The target is a phage gp6-like head-tail connector protein from Dysosmobacter.

Target sequence: MALTDERRESLLAYCNLTELADDPEVKLLIPIFYAGTVGYMEGAGVTRSESDANRAALYDLCVNAMVLDAWDNRDTKEPVSQAAENPAFRRSLNQLKRTEPAVSDSDT

Starting nanobody, numbered sequentially along the chain: QVQLQESGGGLVQAGGSLRLSCAASGTISSFEFLGWYRQAPGKERELVAGIDSDGETSYADSVKSRFTISRDNAKNTVYLQMNSLKPEDTAVYYCAALELTPGARFYWGQGTQVTVSS

Backbone model:
Amino acid sequence: MALTDERRESLLAYCNLTELADDPEVKLLIPIFYAGTVGYMEGAGVTRSESDANRAALYDLCVNAMVLDAWDNRDTKEPVSQAAENPAFRRSLNQLKRTEPAVSDSDT
Amino acid sequence: QVQLQESGGGLVQAGGSLRLSCAASGTISSFEFLGWYRQAPGKERELVAGIDSDGETSYADSVKSRFTISRDNAKNTVYLQMNSLKPEDTAVYYCAALELTPGARFYWGQGTQVTVSS
Repeated sequence: MALTDERRESLLAYCNLTELADDPEVKLLIPIFYAGTVGYMEGAGVTRSESDANRAALYDLCVNAMVLDAWDNRDTKEPVSQAAENPAFRRSLNQLKRTEPAVSDSDT
Repeated sequence: QVQLQESGGGLVQAGGSLRLSCAASGTISSFEFLGWYRQAPGKERELVAGIDSDGETSYADSVKSRFTISRDNAKNTVYLQMNSLKPEDTAVYYCAALELTPGARFYWGQGTQVTVSS
């Protein structure tokens, strides 16, 4: 799932990075963290709904939390705890996994 | 476990050039980000130059056109070519690599001193 300009703006606002939108580190790392978190959600079997606004909002909240965690810990010299192990995050992710709509193999 | 080792630092006169190298114990093509940061005494560490897995680069404004980041995947090495050096470039330079996990993991070298005398 590509990072649109609108999604990037909302993500930067969540991370409190709006005033740094043109900063070279923000421009390079935030899209990388976003792609990584979308990949994590995909590996967990979770997709973003285009028709269920509540599900889409919960998905975006999980992605936002993971990107912020990666950003906040980007310059530590030691391994950092991951947002994926946070109990509140795990509950939200598990709800998404349990409620994932069935995927049709063919649409006509 | 990834280890990064910088080399090529030293003392150089203003206007001179240095080439920093960072050798990785892992395959650098598997990292989503490779970069050079620097930290002068009393200042926060800042990104100097970065390169992603697609080859997209980003530079601090203060080093644009003077510094060039590159990588050689066959040698597992990332480079920083530093030209037209200024006393303000004096700092410890750190190599960094990013491995994507749910919380991202950065690996850092021990740093190499660059000192630019006037």

All structures and binding effects here are computed predictions, not measurements.

Q: In the binder's CDR3, Thr101 has no steady partner, Pro102 rests on target Tyr40, and Arg105 lies against target Pro79. What does Thr101Pro/Pro102Phe/Arg105His do?

A: Predicted binding is essentially unchanged, and the starting design remains the current lead. Phe102 and His105 meet the same target residues as their predecessors, while Pro101 stays free. This stretch of loop seems to accept quite different side chains.

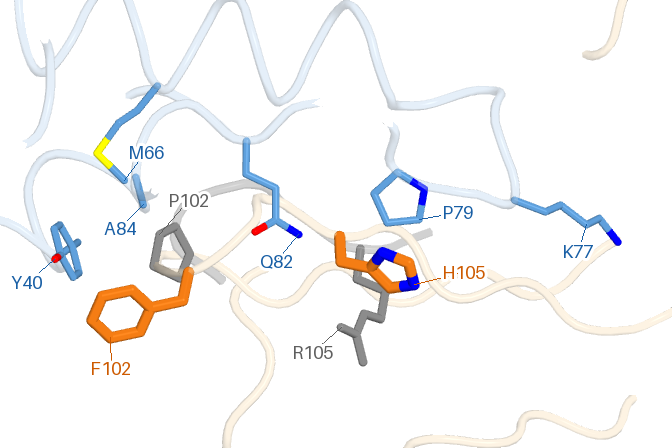
Pro102Phe and Arg105His near target Tyr40 and Pro79, with old side chains in gray, new ones in orange and target residues in blue. The close-ups each come from a single predicted structure, whose polar contacts are dashed; the text follows the consensus of the predictions, so the two can differ.

Q: In CDR2, Gly50 grazes target Leu28 and Tyr59 grazes target Pro24. How does Gly50His/Tyr59Arg/Thr101Ser fare, which also alters the free CDR3 threonine?

A: It ranks worse and is dropped. The variant cannot be placed reliably on the target, so its contacts are unknown. One possibility is that position 50 has little room for a side chain.

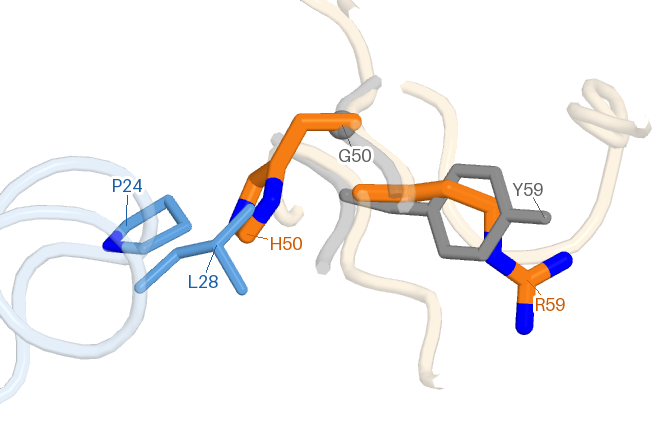
Gly50His and Tyr59Arg beside target Pro24 and Leu28, with the variant laid onto the earlier design's pose.

Q: Binder Asp52 lies against target Leu28. Ser58 touches target Pro24 and Leu28 and hydrogen-bonds to the Pro24 backbone, while Pro102 meets target Tyr40. What follows from Asp52Tyr/Ser58Ala/Pro102Ala?

A: The variant is predicted to weaken binding and is set aside. No dependable pose emerges. Alanine cannot make the serine's hydrogen bond, and a tyrosine at 52 may crowd the target helix, but these effects cannot be separated.

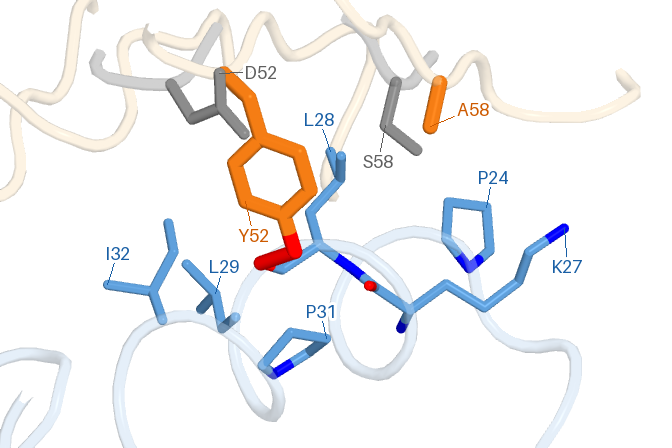
Asp52Tyr and Ser58Ala near target Pro24, Leu28 and Ile32.

Q: In CDR3, Leu98 touches target Phe33, Gly103 skims target Asp69 and Ala70, and Phe106 sits against target Leu29, Phe33 and Arg74. What is the effect of Leu98Glu/Gly103Lys/Phe106Trp?

A: Predicted binding is reduced, so the current lead stands. The binder's position is again uncertain. Glu98 is a plausible cause, since holding a charge against a hydrophobic ring means giving up favorable contact with water.

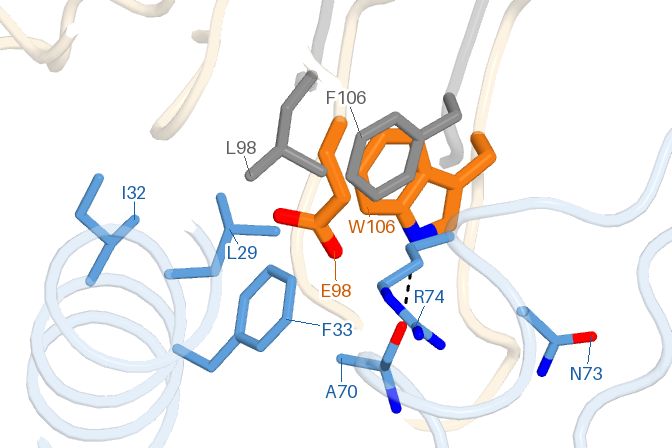
Phe106Trp and Leu98Glu near target Leu29, Phe33 and Arg74.

Q: Binder Asp52 contacts target Leu28, and Leu100 in CDR3 contacts target Ile32. How does Asp52Thr/Leu100Tyr compare?

A: It ranks far better and becomes the current lead. Tyr100 lies against target Phe33 and Gly36 and hydrogen-bonds to Thr37, while Thr52 keeps the Leu28 contact. Binder Glu32 now reaches target Ile32, though Ser58 loses its hydrogen bond. A glycine leaves space on a helix surface that a flat ring can cover, and uncharged threonine probably suits a leucine neighbor better than aspartate does. Either replacement could contribute.

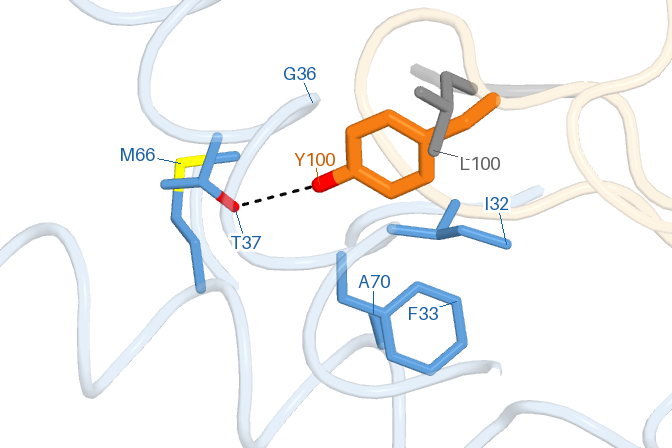
Leu100Tyr with target Ile32, Phe33, Gly36 and Thr37.

Q: Glu32 in the binder's CDR1 touches target Ile32, Ser58 touches target Pro24 and Leu28, and Ala104 in CDR3 touches target Phe33. What happens with Glu32Gln/Ser58Asp/Ala104Pro?

A: The modelled interface improves, and all three replacements are carried forward. Asp58 keeps the serine's neighbors and adds a salt bridge to target Lys27. Gln32 stays on target Ile32, while Pro104 only brushes target Ala70. The new charge pair and a neutral residue beside the isoleucine may outweigh the loss of Tyr100's hydrogen bond and Pro102's contact with target Tyr40.

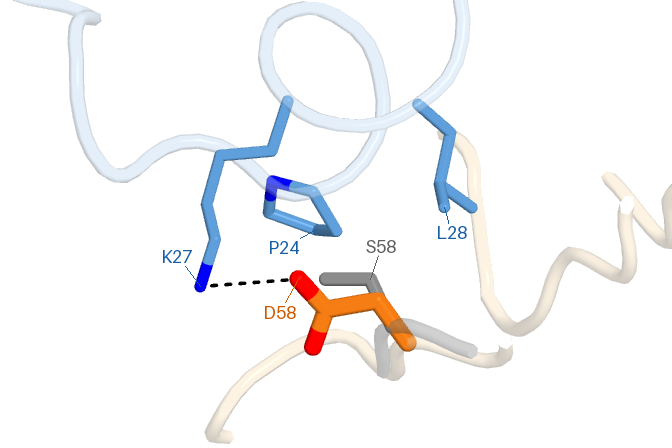
Ser58Asp with target Pro24, Lys27 and Leu28.

Q: The binder's Phe33, in CDR1, covers target Leu28 and Leu29, and Pro104 lightly contacts target Ala70. What does Phe33Gln/Pro104Ile bring?

A: Predicted binding is sharply reduced, and the variant is discarded. It finds no trustworthy placement. Glutamine is probably a poor substitute for a ring against two leucines, although removing the proline may also alter CDR3's shape.

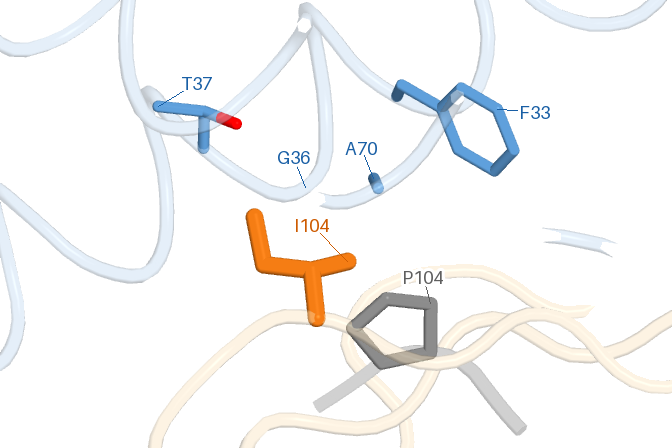
Pro104Ile near target Phe33 and Ala70.

Q: Neither Asp54 in CDR2 nor Pro102 in CDR3 now contacts the target consistently. How does Asp54Glu/Pro102Gly rank?

A: About level with the current lead, which is retained. Neither new residue finds a steady partner, as might be expected for positions outside the main interface.

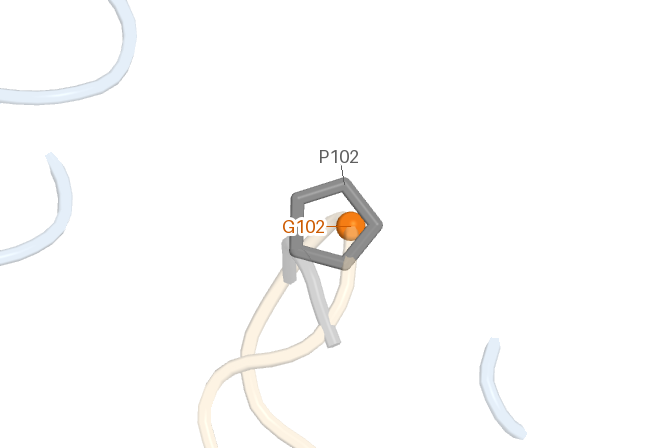
Pro102Gly, with no target residue close enough to be drawn.

Q: Binder Thr52 now rests on target Ile32, Tyr59 grazes target Pro24, and Phe106 meets target Leu29, Phe33 and Arg74. What comes of Thr52Ala/Tyr59Trp/Phe106Trp?

A: The combination is predicted to be tolerated, without displacing the current lead. Each new residue keeps its predecessor's partners, and Pro102 returns to target Tyr40. A small side chain apparently suffices at 52, and there is room for a larger ring at 106.

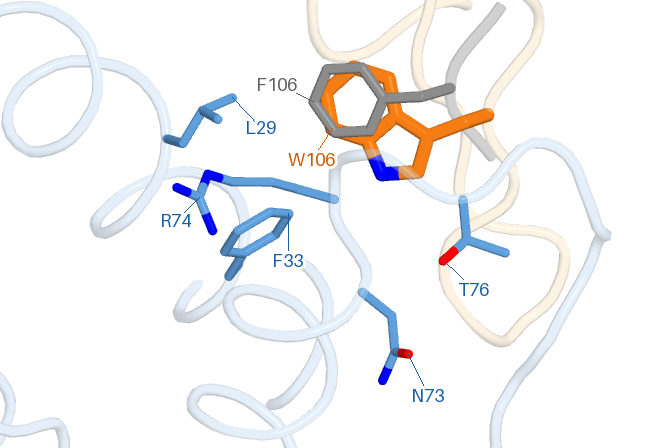
Phe106Trp with target Leu29, Phe33 and Arg74.

Q: In CDR2, Gly50 just reaches target Leu28, and Thr52 contacts target Ile32. What is the result of Gly50Ser/Thr52Phe?

A: It ranks far worse and is not kept. No pose can be assigned with confidence. Both replacements add bulk facing the same helix and may prevent a close approach, in keeping with the earlier His50 and Tyr52 variants.

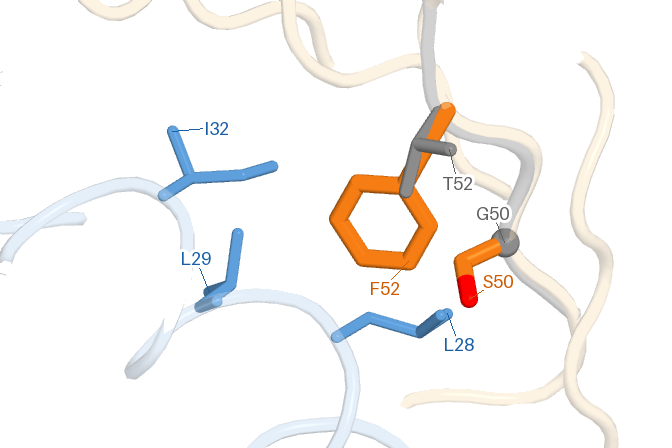
Thr52Phe and Gly50Ser near target Leu28, Leu29 and Ile32, with the variant laid onto the earlier design's pose.

Q: Binder Ile51 skims target Leu28. Asp58 pairs with target Lys27 beside Pro24 and Leu28, and Tyr100 covers target Phe33 and Gly36. How does Ile51Phe/Asp58Glu/Tyr100His perform?

A: The modelled interface deteriorates, leaving the current lead in place. Glu58 preserves the salt bridge and Phe51 remains marginal, but His100 has no steady partner. Binder Glu56 also leaves target Leu28, while Pro104 gains target Phe33. The smaller, more polar ring at 100 seems the likeliest cost.

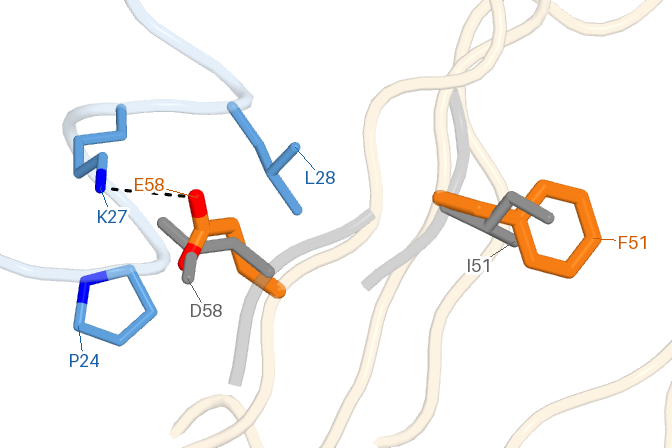
Asp58Glu and Ile51Phe near target Pro24, Lys27 and Leu28.

Q: Binder Thr52 touches target Ile32, Tyr100 lies over target Phe33 and Gly36, and Arg105 now only grazes target Pro79. What does Thr52Glu/Tyr100Phe/Arg105Leu do?

A: It is predicted to be very damaging and is dropped. The pose shifts, with Phe100 meeting target Gly36, Thr37, Tyr40 and Met66, Leu105 brushing target Val80, and Pro104 reaching target Ala83. Binder Glu56 and Trp108 lose target Leu28 and Asp75, respectively. Glu52 holds a charge against target Ile32, which may be unfavorable, and the missing hydroxyl at 100 could also matter.

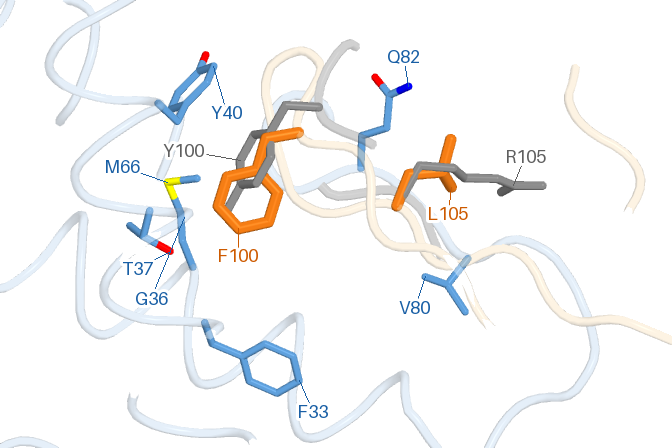
Tyr100Phe and Arg105Leu near target Gly36, Tyr40, Met66 and Val80, with the old binder laid onto the new pose.

Q: Gly55 in CDR2 and Pro102 in CDR3 lack steady partners, while Phe106 contacts target Leu29, Phe33 and Arg74. Where does Gly55Asp/Pro102Gly/Phe106Trp land?

A: Predicted binding is improved, making this the current lead. Trp106 keeps those contacts and adds a hydrogen bond to the backbone of target Arg74, which phenylalanine's side chain cannot make. Gly102 brushes target Tyr40, and Asp55 stays free. The bond may help, but Trp106 and Gly102 each appeared earlier in variants that made no difference, so the gain may depend on the combination or on Asp55.

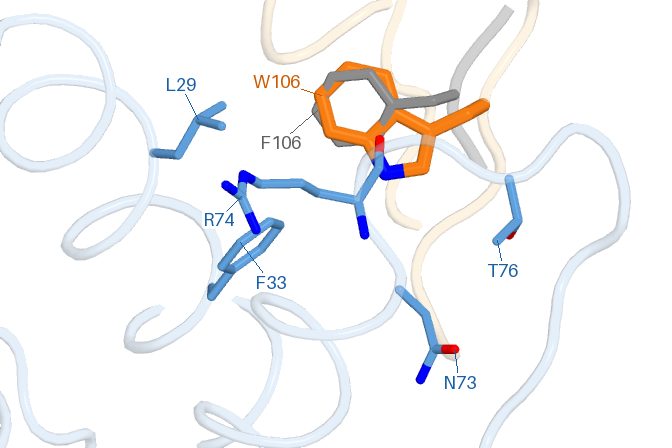
Phe106Trp beside target Leu29, Phe33 and Arg74.

Q: Binder Phe33 now spans target Leu28, Leu29 and Ile32. Thr57 in CDR2 grazes target Leu28, and Pro104 rests on target Ala70. What follows from Phe33Leu/Thr57Ala/Pro104Arg?

A: The variant is predicted to weaken binding greatly and is set aside. Arg104 hydrogen-bonds to target Thr76 and the backbones of Asn73 and Glu78, and Tyr100 gains target Ile32 and Ala70. However, Leu33 misses target Leu29, Ala57 makes no steady contact, and binder Glu56, Leu98 and Trp108 lose contacts. The new polar bonds apparently cannot offset poorer packing.

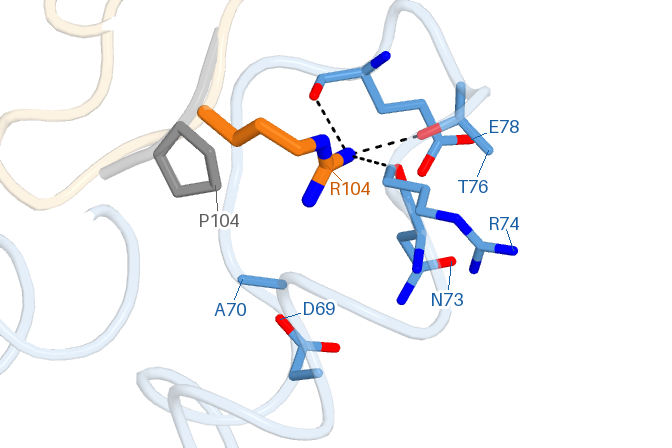
Pro104Arg near target Asn73, Thr76 and Glu78.

Q: Binder Asp58 forms a salt bridge with target Lys27. Tyr100 covers target Phe33 and Gly36 and again hydrogen-bonds to Thr37. What happens when Asp58Ser/Tyr100Leu restores both starting residues?

A: It ranks worse, so the current lead stays. Ser58 still touches target Pro24 and Leu28 but lacks the salt bridge, and Leu100 returns to target Ile32. Thr52 picks up target Leu28 and Ile32, and Trp108 trades target Asp75 for Lys77. This supports the value of Asp58 and Tyr100 together, without showing each one's share.

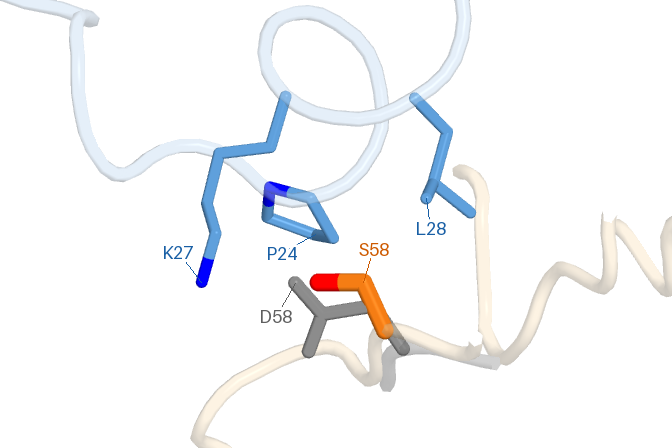
Asp58Ser with target Pro24, Lys27 and Leu28.

Q: Binder Phe33 contacts target Leu28, Leu29 and Ile32, Tyr100 meets target Phe33, Gly36 and Thr37, and Pro104 touches target Ala70. How does Phe33Ile/Tyr100Val/Pro104Arg fare?

A: The modelled interface deteriorates markedly, and nothing is carried forward. Ile33 keeps the same neighbors, and Arg104 reaches target Phe33, Ala70 and Pro79 and hydrogen-bonds to the Asn73 backbone. Val100 only skims target Ile32, while binder Glu56 and Leu98 lose their contacts. Valine is probably too short to replace the tyrosine, and the bulky arginine may disturb the loop's fit.

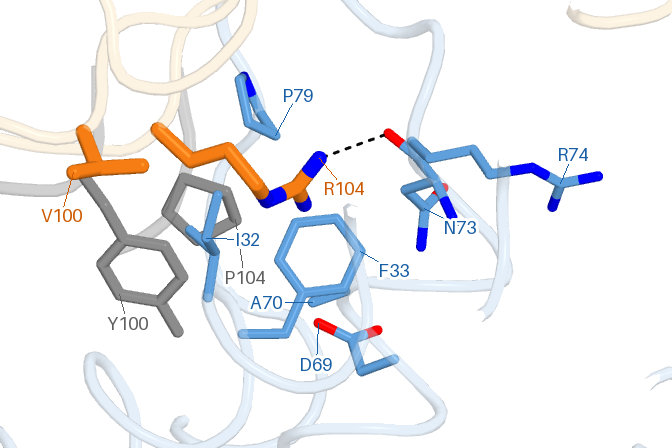
Pro104Arg and Tyr100Val near target Ile32, Phe33, Ala70 and Asn73.

Q: Binder Gly50 lightly touches target Leu28, and Arg105 now has no steady partner. What is the effect of Gly50Leu/Arg105Ile?

A: It ranks far worse and is discarded. The binder shifts, with Leu50 against target Ile32 and Ile105 against target Pro79, Val80 and Ser81. Tyr100 gains a hydrogen bond to the backbone of target Phe33, but binder Gln32, Phe33 and Leu47 lose target Ile32, Leu28 and Pro24, respectively. Leu50 may wedge the surfaces apart, or Ile105 may draw CDR3 toward a different patch.

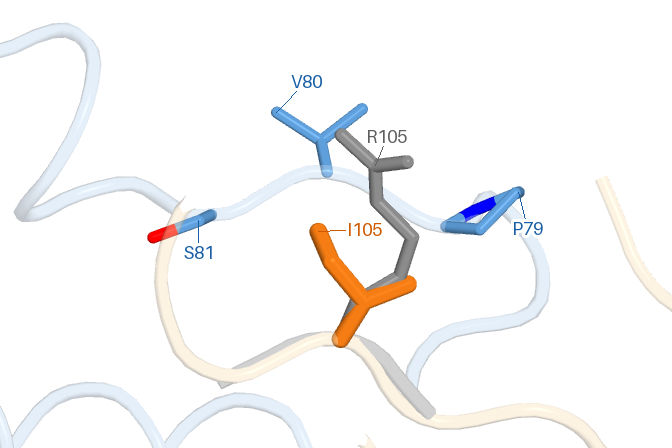
Arg105Ile near target Pro79, Val80 and Ser81, with the old binder laid onto the new pose.

The best design overall carries Glu32Gln/Asp52Thr/Gly55Asp/Ser58Asp/Leu100Tyr/Pro102Gly/Ala104Pro/Phe106Trp. It ranks far better than the start, and its interface is predicted with confidence.

Final sequence: QVQLQESGGGLVQAGGSLRLSCAASGTISSFQFLGWYRQAPGKERELVAGITSDDETDYADSVKSRFTISRDNAKNTVYLQMNSLKPEDTAVYYCAALEYTGGPRWYWGQGTQVTVSS

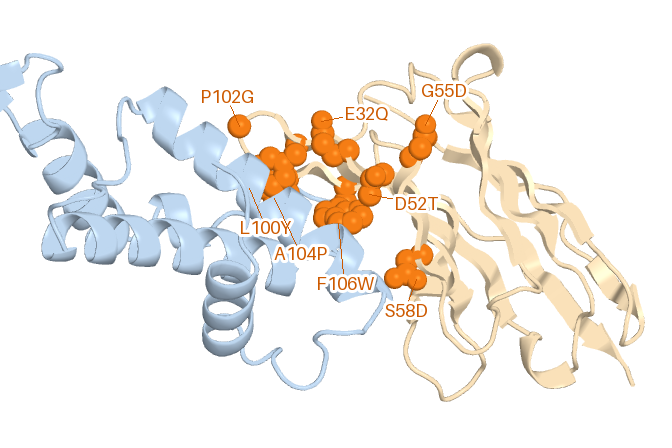
The final complex, with the target in pale blue, the binder in pale orange and side chains that differ from the start as orange spheres.

The predictions favor a binder that covers the target's hydrophobic Leu28, Leu29, Ile32 and Phe33 with aromatic rings, supported by binder Leu98. The preferred rings are phenylalanine at 33, tyrosine at 100 reaching target Gly36 and Thr37, and tryptophan or phenylalanine at 106 beside target Arg74. Around this core, they favor an acidic residue at 58 for target Lys27. The binder's framework contributes too, with Tyr37 hydrogen-bonding to target Glu25, Leu47 against target Pro24 and Glu25, and Arg45 and Trp108 meeting target Asp75.

Position 50 appears best left as glycine, 52 small and uncharged, and 104 compact, while 102 accepts variety. The predictions argue against bulk at 50, 52 or 104, added charge against the hydrophobic patch, and giving up the rings at 33 or 100. Because replacements always came in groups, these preferences are inferences from patterns across variants.